# Editing a minibinder against a PepSY domain-containing protein

Our target is a PepSY domain-containing protein from Burkholderiales.

Target sequence: MTLSRTSRLRALRGALPVAVATSVLTLWSAAAAAAPKIPKVSVGIEKCIPTVLAKHPGTVLQVVLKPEDGKPVWEIEVDGKDGKLWDVECSGATGKIVESEQRFKSADEPGFKEKVKVSETDATKTALAKHPGKVERVEYEVESDGTPVYEFDIEQDNGDDVRVEVDAVTGKLREAHPELLEIGRLPK

Starting binder sequence: DDAEVAELLRLIAIIAAYHNPANPNPIIELLEATEEDQDDGGSIVTVIGEDDDGDIYVFILRK

Every structure and every effect on binding that follows is a computed prediction, with no laboratory measurement behind it.

## Y57E/I60V

We begin with two edits in the binder's third strand. Y57 lies against target R185, and I60 shares a backbone hydrogen bond with target E182.

This mutant is predicted to bind far worse than the parent, our best design so far, and it cannot be placed reliably on the target. Glutamate might seem a natural partner for arginine, but it lacks the flat ring that tyrosine offers. That loss may be the cause, although we cannot separate it from the shortening at position 60.

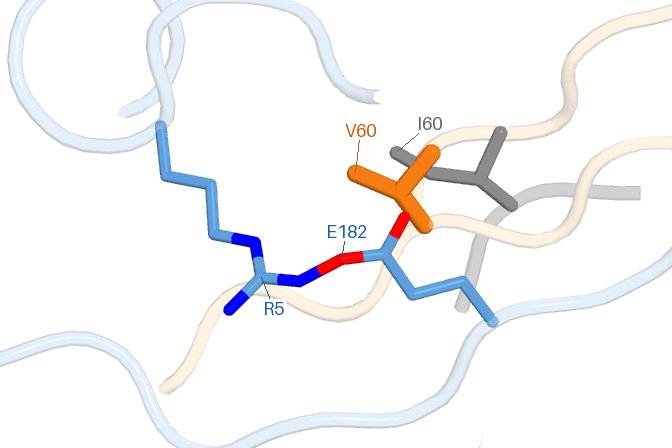
I60V near target R5 and E182, with the mutant laid onto the parent's pose, the old side chain in gray, the new one in orange and target residues in blue. Here and below, any dashes link polar atoms that lie close in one sampled model; the text goes by what most predictions agree on, which may be fewer bonds.

## T46M

In the binder's second strand, T46 touches target R8 and hydrogen bonds to it. Methionine is longer and has no hydroxyl.

Predicted binding stays about the same, so we keep the parent. M46 now rests against target L12, and as the pose shifts, binder H19 loses its hydrogen bond to the backbone of target V60. The new hydrophobic contact may roughly repay what is lost.

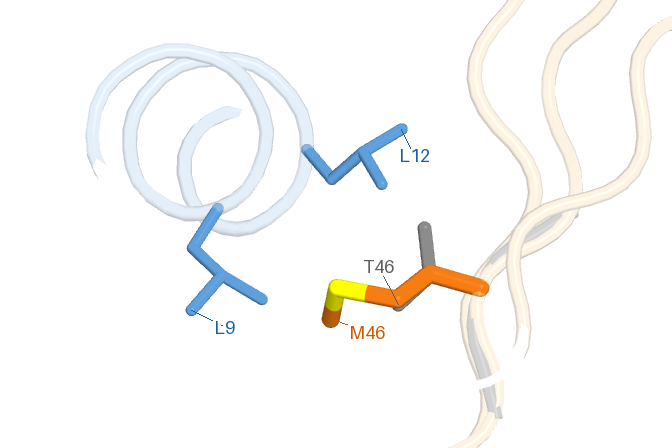
T46M near target L9 and L12, with the parent laid onto the new pose.

## I56R

Back in the third strand, binder I56 meets target L186 through both packing and a backbone hydrogen bond. What happens if we put a charged side chain here?

The mutant is predicted to bind about as well as the parent, and the edit is set aside. R56 keeps both interactions, while binder R62 gains a salt bridge to target E182 and stops packing against target L180. Backbone pairing needs no particular side chain, and arginine's hydrocarbon stem can probably stand in for isoleucine.

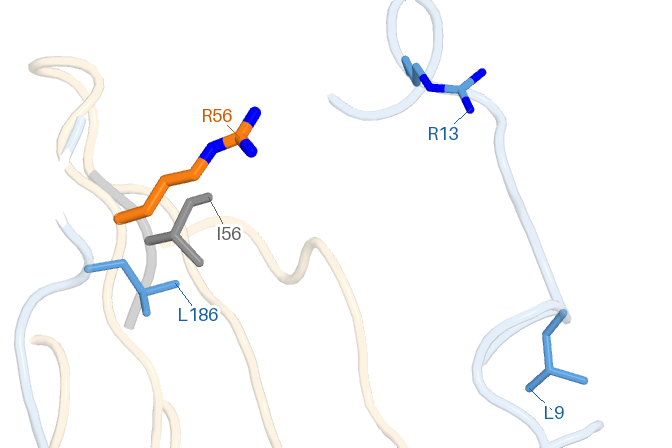
I56R with target L9, R13 and L186.

## I15L/T46S

Now we edit the helix and the second strand together. Binder I15 sits against the hydrophobic target residues I45, V63 and I183, while binder T46 has its hydrogen bond to target R8.

Again we see no real change in predicted binding, and neither edit is kept. L15 still touches target I183 but trades its other partners for V60 and G184, and S46 makes no lasting contact. Leucine matches isoleucine in size, so this looks like an even exchange. The bond from position 46 to the target appears dispensable.

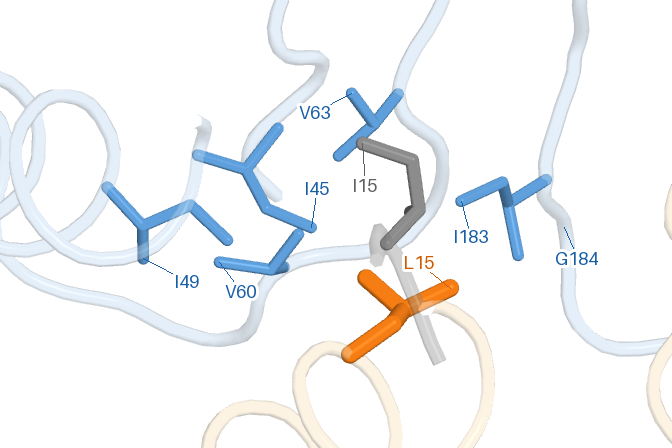
I15L among target I45, I49, V60, V63, I183 and G184.

## H19Q

Further along the helix, binder H19 lies against target T59 and R185, hydrogen bonding to R185 and to the backbone of target V60. Glutamine also carries a donor and an acceptor, on a more flexible side chain.

This mutant is predicted to bind worse, so histidine stays. We have no trustworthy pose to inspect. Since T46M gives up the V60 bond at no net cost, that bond alone is an unlikely explanation, and the ring's shape and rigidity may matter too.

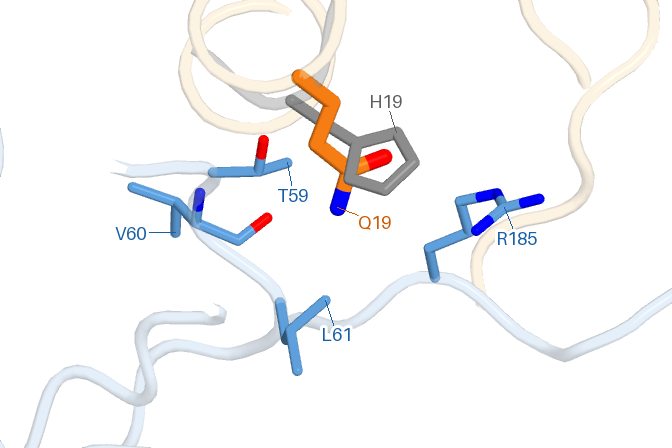
H19Q laid onto the parent's pose, near target T59, V60, L61 and R185.

## I14W/Y57Q

Here binder I14, a helix residue touching target I45, becomes tryptophan. Binder Y57, the ring against target R185, becomes glutamine.

Together these give a mutant predicted to bind far worse, with no dependable placement on the target, and we drop both. Tryptophan may be too bulky for its place, or the missing tyrosine may again be responsible. This pair cannot tell us which.

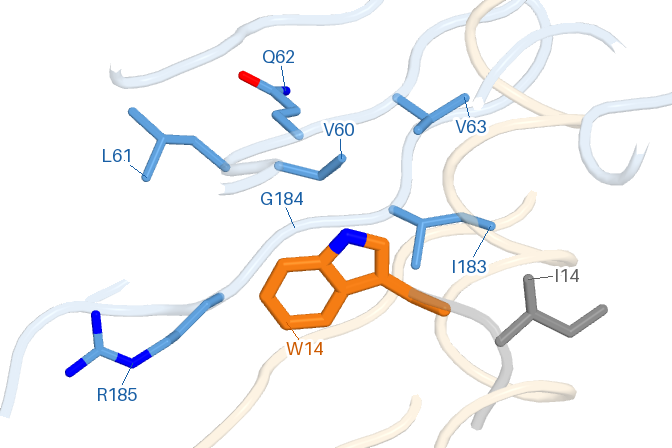
I14W laid onto the parent's pose, with target V60 to V63 and I183 to R185.

## Y57Q/I60M

This mutant also puts glutamine in place of the tyrosine beside target R185. Its other edit is at binder I60, whose backbone pairs with target E182.

It too is predicted to bind far worse, and its pose is too uncertain to read, so the parent stands. All three mutants lacking Y57 fall sharply. The simplest inference is that the ring against R185 matters, though each carries a second edit that could share the blame.

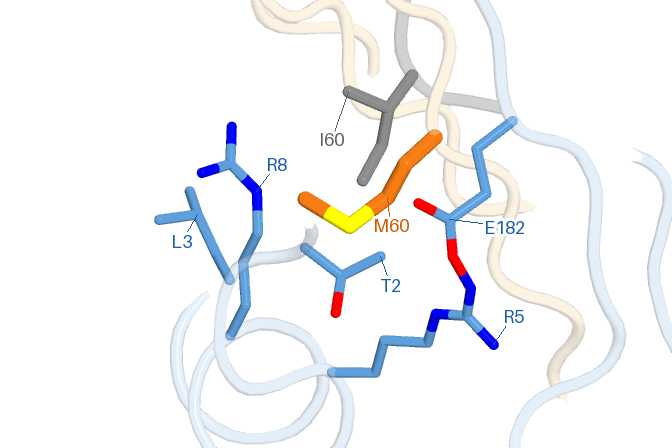
I60M laid onto the parent's pose, near target T2, L3, R5, R8 and E182.

## I15F/V58R

We return to binder I15, against target I45, V63 and I183, and make it phenylalanine. We also put arginine at binder V58, which touches target L186 and pairs with the backbone of target G184.

The mutant is predicted to bind far better, and it becomes the parent. F15 spreads across target V60, L61, Q62 and V63 on one strand and I183 and G184 on another. R58 retains valine's contacts and adds a salt bridge to target E182.

A broad ring plausibly covers this surface more fully, and the arginine supplies a complementary charge, but we cannot divide the credit from this mutant. The gain comes even though binder H19 loses its contact with target T59 and its hydrogen bond to target R185 in the shifted pose.

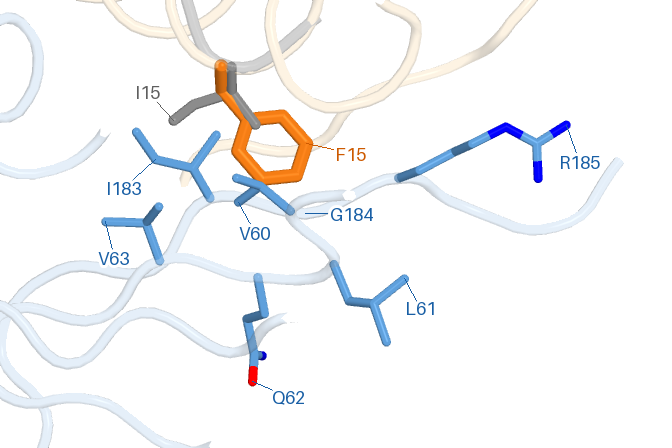
I15F with target V60 to V63 and I183 to R185, the earlier parent laid onto the new pose.

## D1G

At the binder's N terminus, D1 has no stable contact with the target. Glycine removes its side chain and the negative charge on it.

This mutant is predicted to bind better, so we carry G1 forward. The glycine makes no stable contact either, but the pose adjusts: binder D55 settles against target R185, and binder R62 hydrogen bonds to the backbone of target E179. Any benefit seems indirect, since contacts at position 1 do not explain it.

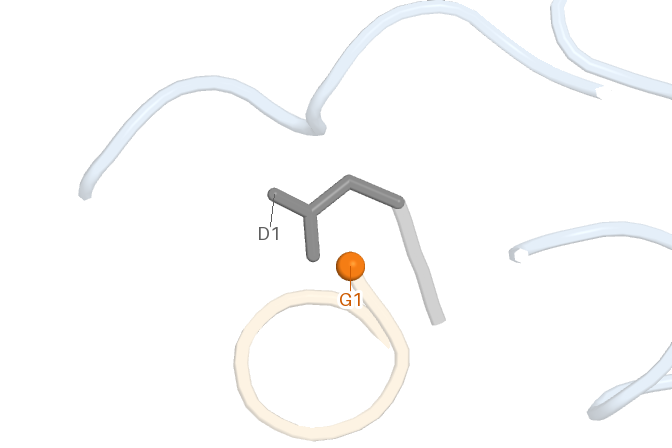
D1G, with the earlier parent laid onto the new pose and no target residue near enough to draw.

## F15L

Now position 15 changes alone. Binder F15, which spans target V60 to V63 as well as I183 and G184, becomes leucine.

With leucine the design is predicted to bind worse, and F15 remains. L15 reaches target V60, I183 and G184 but leaves L61, Q62 and V63, and binder H19 loses its bond to the V60 backbone. This supports the idea that the ring's breadth is useful, though it tells us nothing about what R58 contributes.

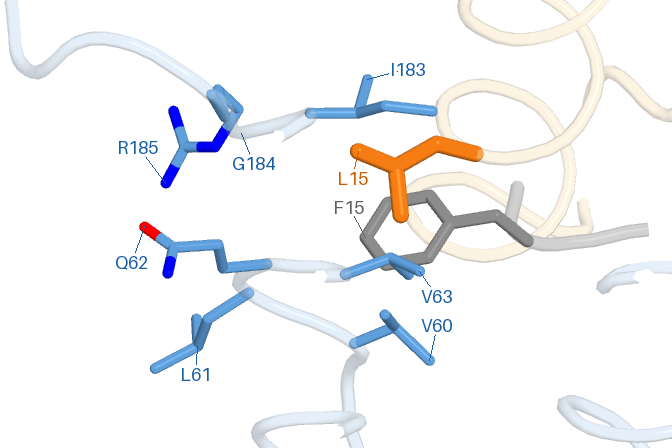
F15L beside target V60 to V63 and I183 to R185.

## F59I

Let us take another phenylalanine. Binder F59, in the third strand, lies against target L181 and I183, and we replace it with isoleucine.

The result is predicted to bind better and becomes our new parent. I59 touches the same target residues in a shifted pose, so the contacts alone give no explanation. Isoleucine's branched shape suits a strand, and it may fit more comfortably against these aliphatic neighbors.

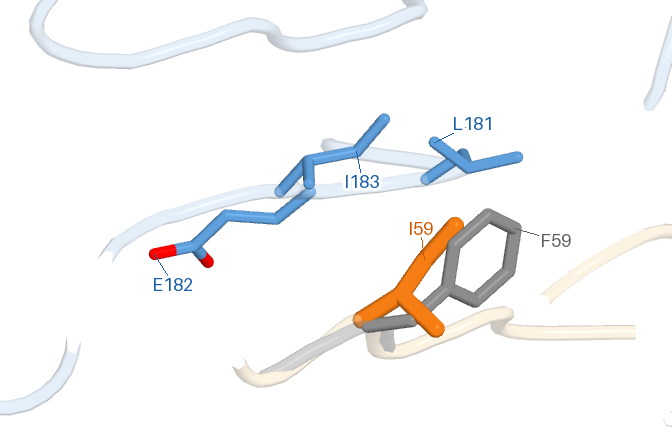
F59I with target L181, E182 and I183, the earlier parent laid onto the new pose.

## A33V

In the binder's first strand, A33 only grazes target T2, L3 and S4. Valine adds some hydrophobic bulk.

The mutant is predicted to bind neither better nor worse, so alanine stays. V33 brushes a different stretch of the target, R10, A11 and L12. Such light, changeable contacts suggest that there is no defined pocket here to fill.

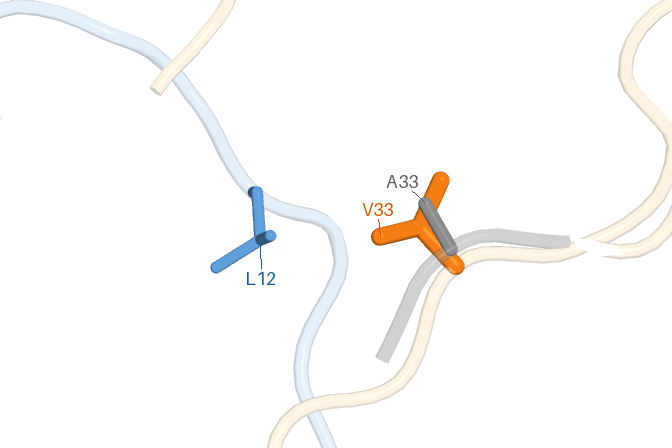
A33V near target L12, with the parent laid onto the new pose.

## D55Q

Binder D55, in the third strand, rests against target R185 and forms a salt bridge with target K188. Glutamine keeps the position polar but removes the charge.

Predicted binding is essentially unchanged, and we retain D55. Q55 gives up the salt bridge, stays against R185 and gains a hydrogen bond to it. One polar interaction probably compensates for the other.

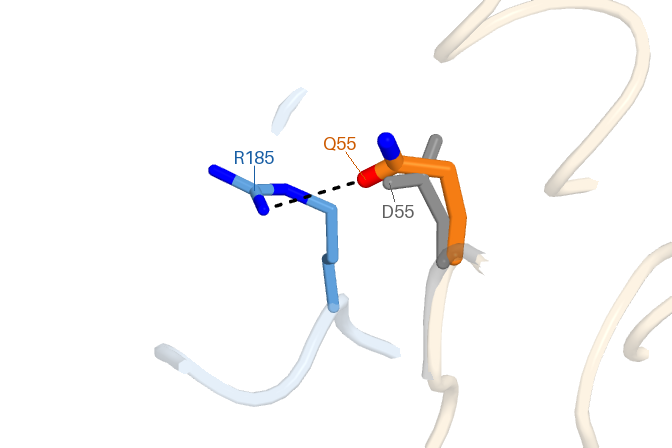
D55Q beside target R185, with the parent laid onto the new pose.

## L30H

Binder L30 belongs to the first strand and has no persistent partner on the target. We exchange it for the more polar histidine.

This design is predicted to bind much as the parent does, and the edit is left behind. The pose moves, but H30 finds no lasting partner either, which probably explains the indifference.

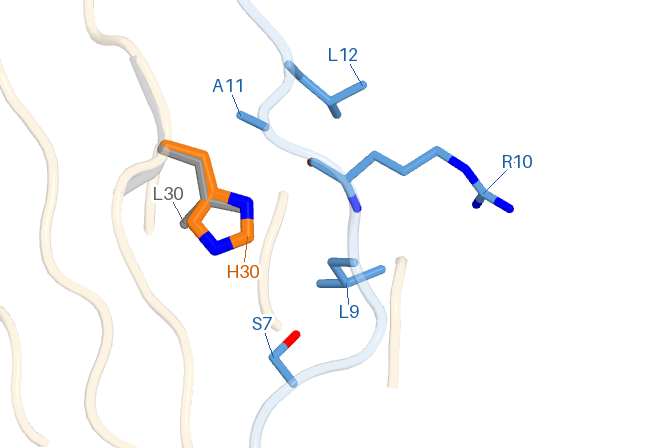
L30H with target S7 and L9 to L12, the parent laid onto the new pose.

## K63E

At the binder's C terminus, K63 lightly touches target K37 and I38. Glutamate reverses its charge next to that target lysine.

The reversal leaves predicted binding about where it is, and K63 stays. E63 only skims K37 and forms no salt bridge, while binder R62 loses its hydrogen bond to the backbone of target E179. Opposite charges probably gain little when they meet so loosely at a chain end.

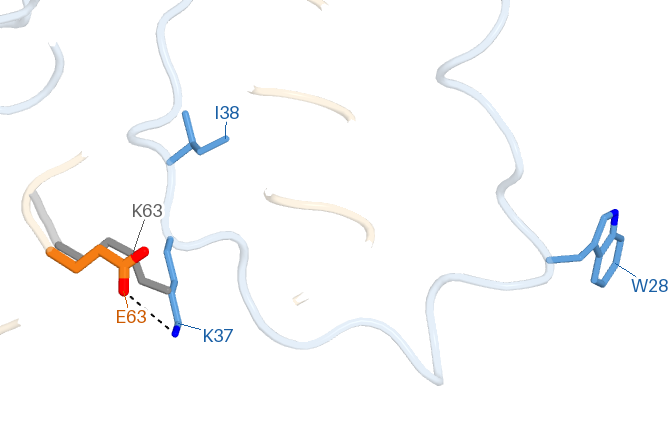
K63E with target W28, K37 and I38.

## T34I

In the current parent, T34 of the binder's first strand makes only glancing contact with target L3. Isoleucine keeps the branching and removes the hydroxyl.

Mutant and parent are predicted to bind about equally well, so we keep threonine. I34 has no consistent contact in the shifted pose, and its extra hydrophobic surface apparently goes unused.

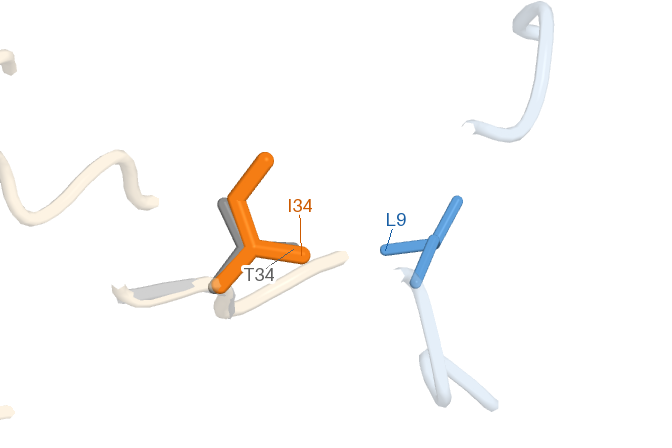
T34I near target L9, with the parent laid onto the new pose.

## A17T

Binder A17 sits in the helix without steadily touching the target. Threonine adds a branch and a hydroxyl.

We see no appreciable difference in predicted binding, and the edit is not adopted. T17 does not engage the target either, presumably because this position lies off the helix's binding face.

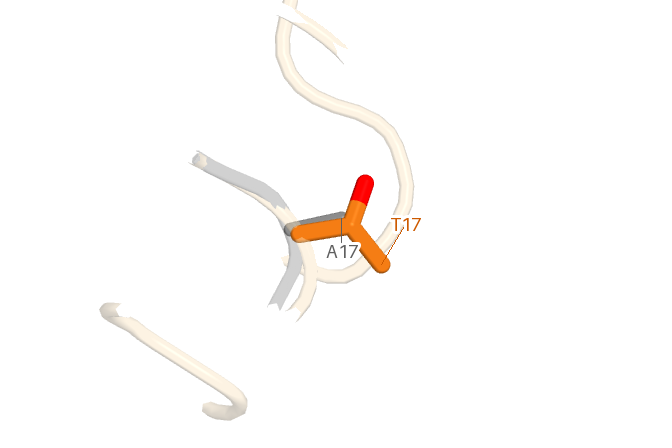
A17T, with the parent laid onto the new pose and no target residue close enough to show.

## D1G/I15F/V58R/F59I

The best design of the series carries these four edits. It has a confidently modelled interface and is predicted to bind far better than the starting binder.

Final binder sequence: GDAEVAELLRLIAIFAAYHNPANPNPIIELLEATEEDQDDGGSIVTVIGEDDDGDIYRIILRK

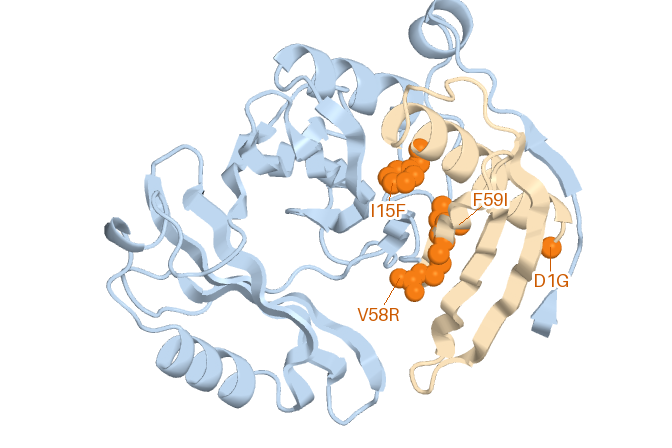
The whole final complex, with the target in pale blue, the binder in pale orange and the side chains that differ from the start as orange spheres.

So what does this target want? On the binder's helix, the predictions favor a broad aromatic side chain at position 15, where phenylalanine bridges target V60 to V63 and I183 to G184, and they prefer histidine to glutamine at 19. Binder L11, I14 and Y18 extend the hydrophobic face toward the target helix from I45 to L53, although none is tested alone.

The binder's third strand pairs with the target backbone from L180 to L186 through positions 56, 58, 60 and 62. Here the predictions favor isoleucine over phenylalanine at 59. They also appear to favor tyrosine at 57 against target R185 and arginine at 58 opposite target E182, with the caution that both conclusions rest on paired edits. Away from these contacts, glycine is preferred to aspartate at position 1, for unclear reasons.

The predictions argue against shrinking binder F15, exchanging H19 for glutamine or giving up the ring of Y57. They offer little reward for the edits tried in the binder's first two strands, where contacts with the target's N-terminal region come and go.